The target is a response regulator transcription factor from a Spirochaetota bacterium.

Target sequence: MAIVPELIKVFIIEDENLVRDTLAQSLELVDNINVVGTSENISSSIGDIKATKPDVLIVDVRLKNENGIEASKNVLKLMPAVKIIILSGYFNDSLAANALAAGASAFLSKSIAISHLVAAIFHVMVHNSFYAPQLPDEVLEDIMVKNKTSKRLCALSKREKEVLQLIAKEYSTKDIATMLGISEKTVRNHKSNIMAKLGITSHVGLIKYAYYMAMI

Starting binder: SAQEEEIRREFREIFGGKASEEDLEGFMRMPLEEQLAMLEAAAAFKAAGNPSLYNAVLKQVKKVAAEILRQ

Every structure and effect described here is a prediction, and no binding measurements are involved.

## Variant 1: Met38→Tyr, Asn50→Lys, Val64→Thr

Built from the starting binder, this variant is predicted to bind more strongly and becomes the current lead. In helix 3, Tyr38 keeps methionine's packing against target Ala119 and adds a hydrogen bond to the backbone of target Ser115. Loop residue 50 trades hydrogen bonds with the backbone of target Val4 and Pro5 for a salt bridge to target Glu6. Thr64, in helix 4, rests on Ser115 as valine did. The new polar contacts may outweigh some packing lost at binder Ser52 and Gln60, but this variant alone cannot assign credit.

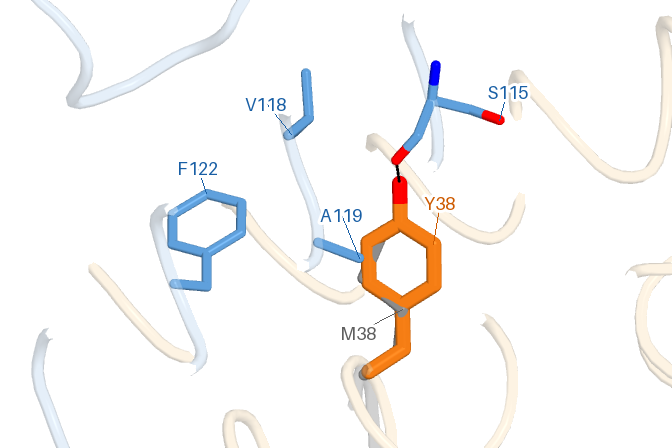
Met38→Tyr near target Ser115, Val118, Ala119 and Phe122, with the old side chain gray, the new one orange and target residues blue. Here and below, any dashes link polar atoms that lie close in one sampled model; a bond that most other predictions lack is treated as absent in the text.

## Variant 2: Phe45→Trp, Gln60→Asp

This pair is a large regression in predicted binding, and no reliable complex emerges. In the current lead, binder Phe45 lies against target Phe122 and Val126, and binder Gln60 against target Val118. Tryptophan may be too bulky, or aspartate too short and charged for this hydrophobic surface.

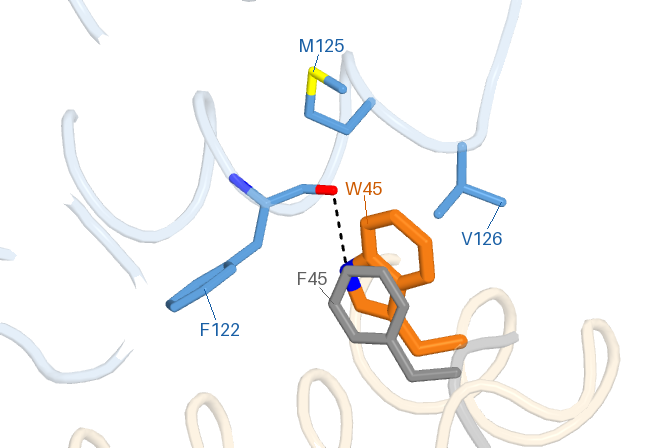
Phe45→Trp with target Phe122, Met125 and Val126.

## Variant 3: Lys50→Asn

In modelled binding, this reversion underperforms the current lead by a wide margin. Asn50 hydrogen-bonds to the backbone of target Val4 but gives up the salt bridge to target Glu6. This suggests that the charge pair matters, and that Lys50 contributed to the first variant's gain.

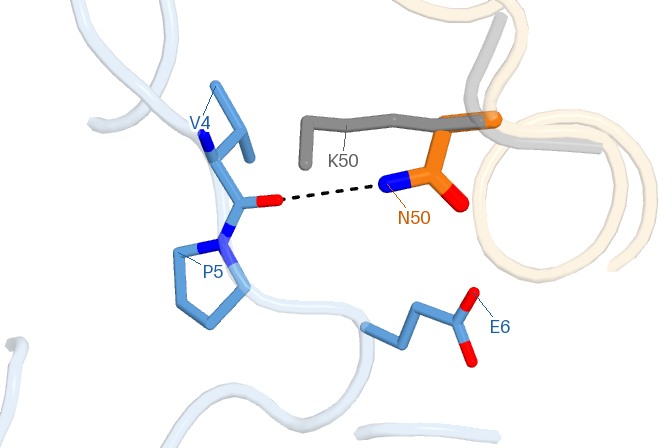
Lys50→Asn with target Val4, Pro5 and Glu6.

## Variant 4: Phe45→Met, Ala56→Leu

With these mutations included, the binder is expected to fall far behind the current lead, and its placement becomes uncertain. Methionine removes the ring that met target Phe122 and Val126. Leucine adds bulk where binder Ala56 sits against target Asp31 and Asn32. Lost aromatic packing, crowding or both could be responsible.

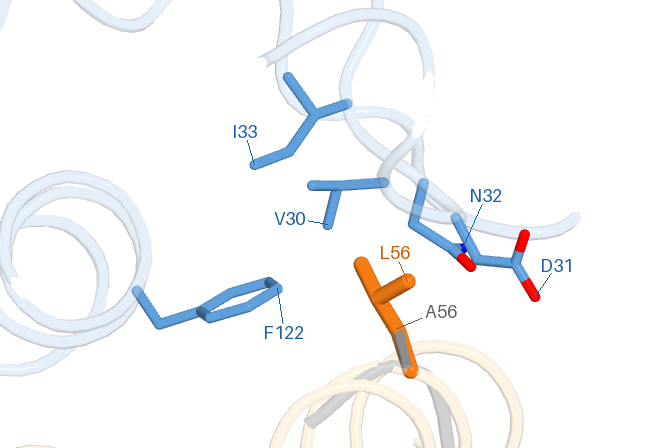
Ala56→Leu, overlaid on the current lead's pose, with target Val30, Asp31, Asn32, Ile33 and Phe122.

## Variant 5: Leu53→Phe

This helix 4 mutation is a downgrade to predicted binding. Phe53 retains leucine's contacts with target Glu6, Ile8 and Asn32 and also reaches target Leu7. Elsewhere, binder Glu40 gains a backbone hydrogen bond to target His127, while binder Glu33 loses its own to target Tyr131. The larger ring may shift the binder into a poorer overall fit.

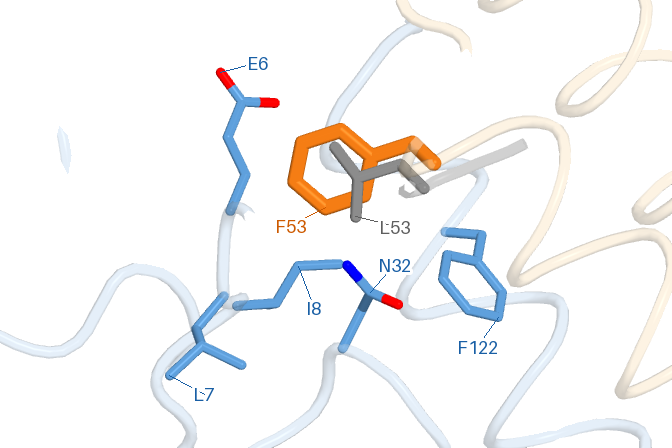
Leu53→Phe with target Glu6, Leu7, Ile8, Asn32 and Phe122.

## Variant 6: Glu33→Arg, Ala37→Glu, Ala56→Gly

Made from the current lead, this variant is computed to be a far weaker binder, with no dependable docking. Binder Glu33 had touched target His116, Tyr131 and Pro133, and binder Ala37 sat on target Ala119. The mutations reverse one charge, put another in a probably tight space, and replace Ala56 with glycine, which tends to loosen helices. Their effects cannot be separated.

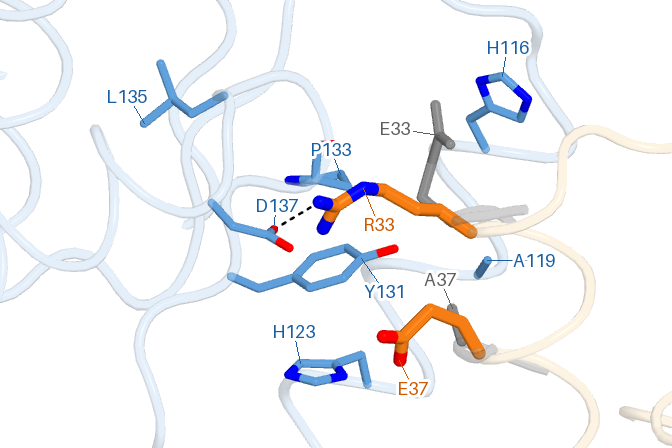
Glu33→Arg and Ala37→Glu with target residues including His116, Ala119, Tyr131 and Pro133.

## Variant 7: Glu33→Asp, Lys63→Arg

This pair improves on the current lead in predicted binding and replaces it. Asp33 keeps the backbone hydrogen bond to target Tyr131 and the packing on target Pro133, but no longer leans on target His116. In helix 4, Lys63 only grazed target Leu29, and Arg63 brushes both Leu29 and Val30. These small differences do not clearly explain the gain.

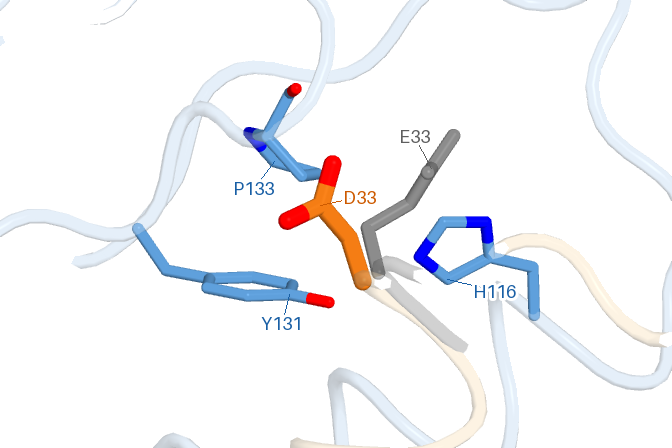
Glu33→Asp with target His116, Tyr131 and Pro133.

## Variant 8: Asp33→Ser

The serine variant outperforms the current lead in modelled binding and is carried forward. Ser33 preserves the contacts with target Tyr131 and Pro133, and neighbouring binder Glu34 gains a hydrogen bond to the backbone of target His116. A small, neutral side chain may let this end of helix 3 settle more closely.

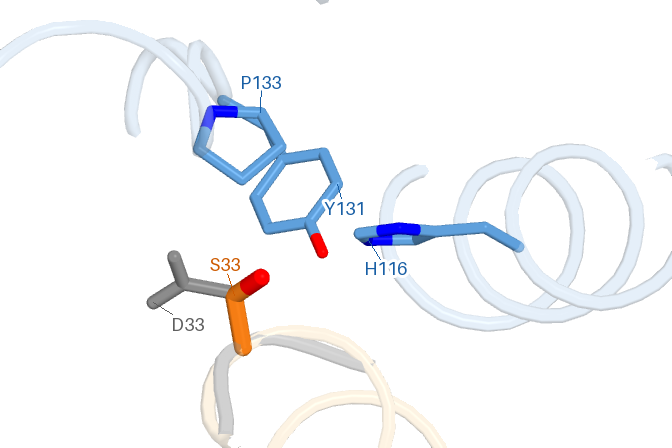
Asp33→Ser with target His116, Tyr131 and Pro133.

## Variant 9: Tyr38→Phe, Glu40→Leu, Lys59→Arg

With these mutations in place, the binder is expected to underperform the current lead. Phe38 still covers target Ala119 but lacks the hydroxyl that bonded to the backbone of target Ser115. Leu40 packs against target His127, which glutamate hardly reached, and Arg59 keeps lysine's salt bridge to target Asp31. The missing hydrogen bond is a plausible cause, though not an isolated one.

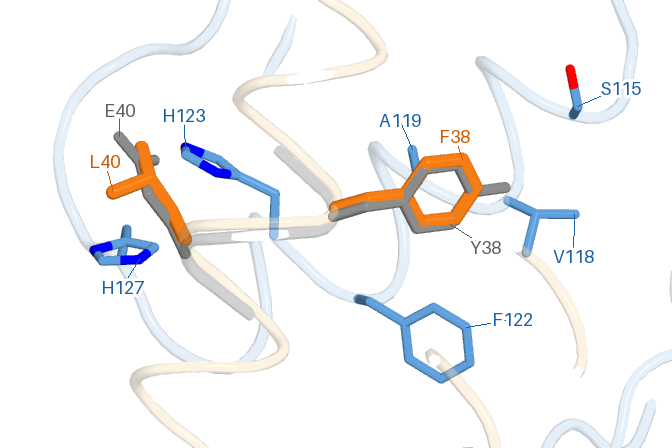
Tyr38→Phe and Glu40→Leu with target residues including Ser115, Ala119, His123 and His127.

## Variant 10: Lys50→Ile

Isoleucine here is a steep downgrade to computed binding. In the current lead, Lys50 both pairs with target Glu6 and hydrogen-bonds to the backbone of target Val4, whereas Ile50 merely rests against Glu6. Binder Ser52 switches its hydrogen bond from target Asn32 to Glu6, binder Phe45 leaves Val4, and binder Glu34 loses its bond to target His116. As with asparagine, removing the positive charge appears costly.

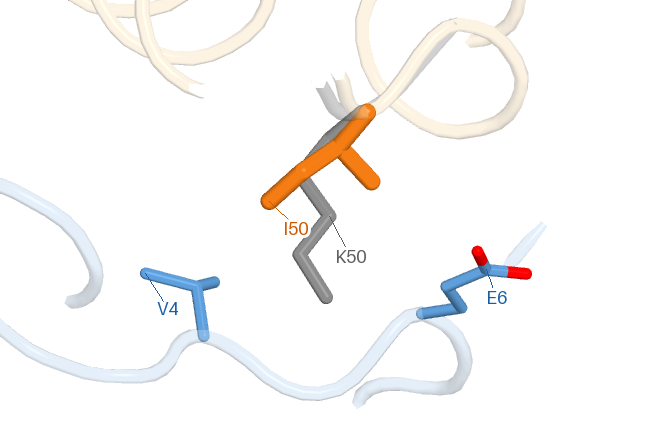
Lys50→Ile with target Val4 and Glu6.

## Variant 11: Glu40→His

This variant is predicted to bind about as strongly as the current lead, which stays in place. Glu40, in helix 3, only skims target His123 and His127, while His40 packs against His127. The added contact brings no evident benefit, so this position probably lies at the interface's margin.

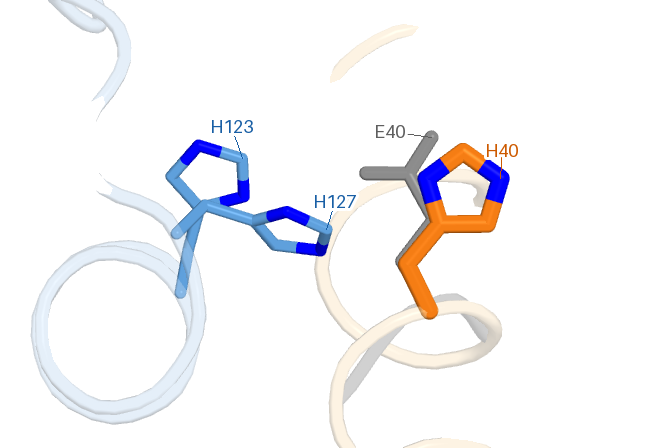
Glu40→His with target His123 and His127.

## Variant 12: Ala41→Asp

This mutation is a large regression in modelled binding and leaves no trustworthy arrangement of the two proteins. The methyl group of binder Ala41 lies against target Phe122. Aspartate would probably bury an unpaired charge there, at the cost of shedding its surrounding water.

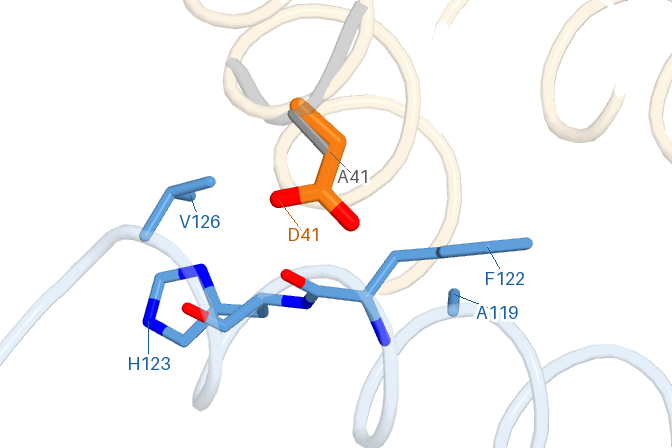
Ala41→Asp, overlaid on the current lead's pose, with target Ala119, Phe122, His123 and Val126.

## Variant 13: Val57→Met, Arg63→Ile

This variant's predicted binding falls short of the current lead's. Met57 touches target Phe122 as valine did, and binder Gln60 shifts from target Val118 to Val30. In the current lead, Arg63 packs on target Leu29 and hydrogen-bonds to its backbone, but Ile63 makes no lasting contact. Losing arginine's reach may explain the drop, although methionine could contribute.

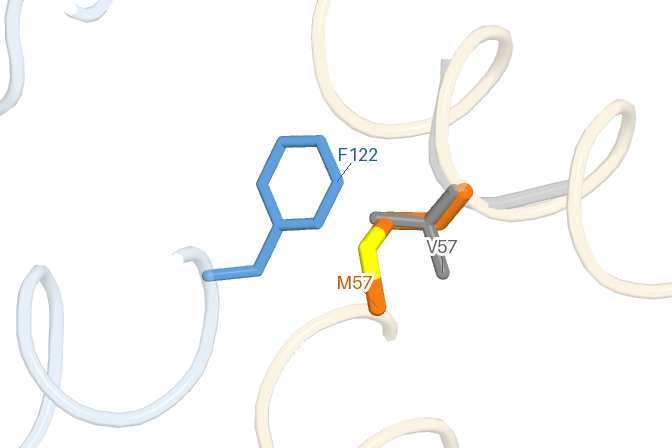
Val57→Met with target Phe122.

## Variant 14: Ala37→Gln

With glutamine here, the binder is expected to trail the current lead badly. Alanine touched only target Ala119. Gln37 also packs against target Ala120 and His123 and hydrogen-bonds to target His116 and Tyr131. Binder Ser33, however, swaps its hold on target Tyr131 and Pro133 for a hydrogen bond to His116, and binder Glu34 loses its bond to the His116 backbone. Despite new contacts here and at binder Glu40 and Ala56, the longer side chain seems to displace a better arrangement.

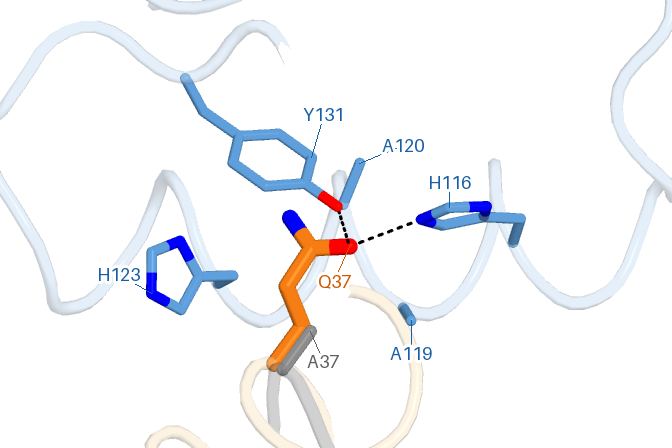
Ala37→Gln with target His116, Ala119, Ala120, His123 and Tyr131.

## Variant 15: Lys50→Arg, Ser52→Asn

Together, these mutations are a downgrade to predicted binding. Arg50 retains the salt bridge to target Glu6 but not the hydrogen bond to target Val4. Asn52 scarcely meets target Asn32, to which serine was hydrogen-bonded. Either loss could matter, and the preserved charge may be why the decline is milder than with asparagine or isoleucine at position 50.

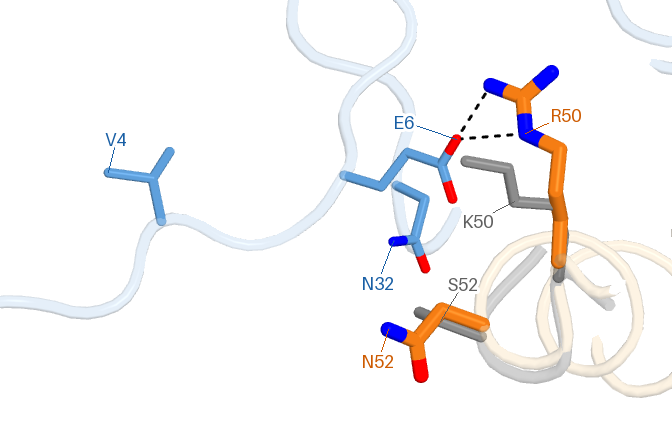
Lys50→Arg and Ser52→Asn with target Val4, Glu6 and Asn32.

## Variant 16: Ala44→Glu

Derived from the current lead, this variant is modelled as a much weaker binder. Glu44 still packs against target Val126, but sets a carboxylate beside a hydrophobic side chain that probably suits alanine better. Further along helix 3, binder Glu34 loses its hydrogen bond to the backbone of target His116.

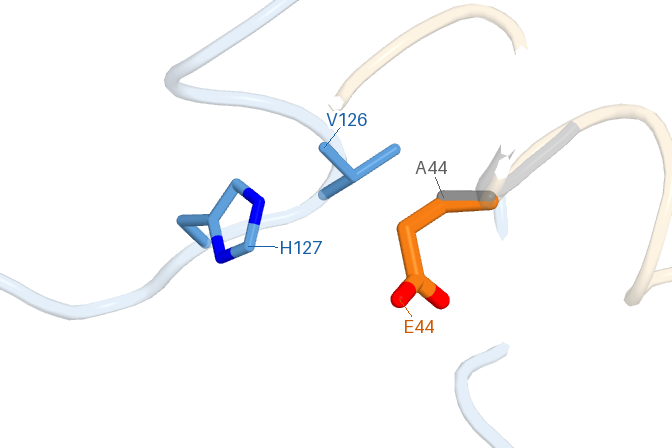
Ala44→Glu with target Val126 and His127.

## Final design

Variant 8 is the best overall, carrying Glu33→Ser, Met38→Tyr, Asn50→Lys, Lys63→Arg and Val64→Thr. It is predicted to bind far better than the starting binder, through a confidently modelled interface.

Final binder: SAQEEEIRREFREIFGGKASEEDLEGFMRMPLSEQLAYLEAAAAFKAAGKPSLYNAVLKQVKRTAAEILRQ

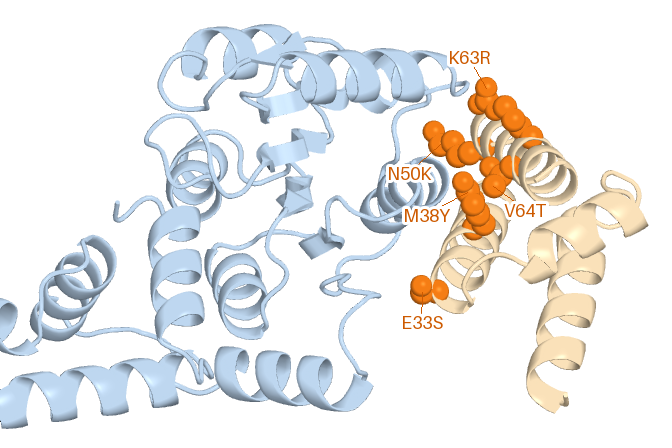
The final complex, with the target pale blue, the binder pale orange and side chains that differ from the start as orange spheres.

## What this target wants

The predictions favor small, nonpolar side chains at binder positions 37, 41 and 44, facing target Ala119, Phe122 and Val126. Binder Phe45 and Val57 complete the packing around Phe122, while Leu53 fits target Ile8 and its neighbours better than phenylalanine does.

Around this core, the clearest predicted preferences are lysine at binder position 50, pairing with target Glu6, and serine over aspartate at 33. With less direct evidence, the models favor binder Tyr38 and Arg63 for hydrogen bonds to the target backbone, and binder Ser52 for one to target Asn32. Binder Glu34 and Lys59 hold target Ser115 and Asp31, respectively, while position 40 accepts glutamate or histidine.

The predictions argue against acidic residues at binder positions 41 and 44, bulk at 37, and an uncharged residue at 50. Changes to binder Phe45, Ala56 and Gln60 also look risky, though they appear only in combinations. Extra contacts alone do not ensure stronger predicted binding, especially when they displace existing hydrogen bonds.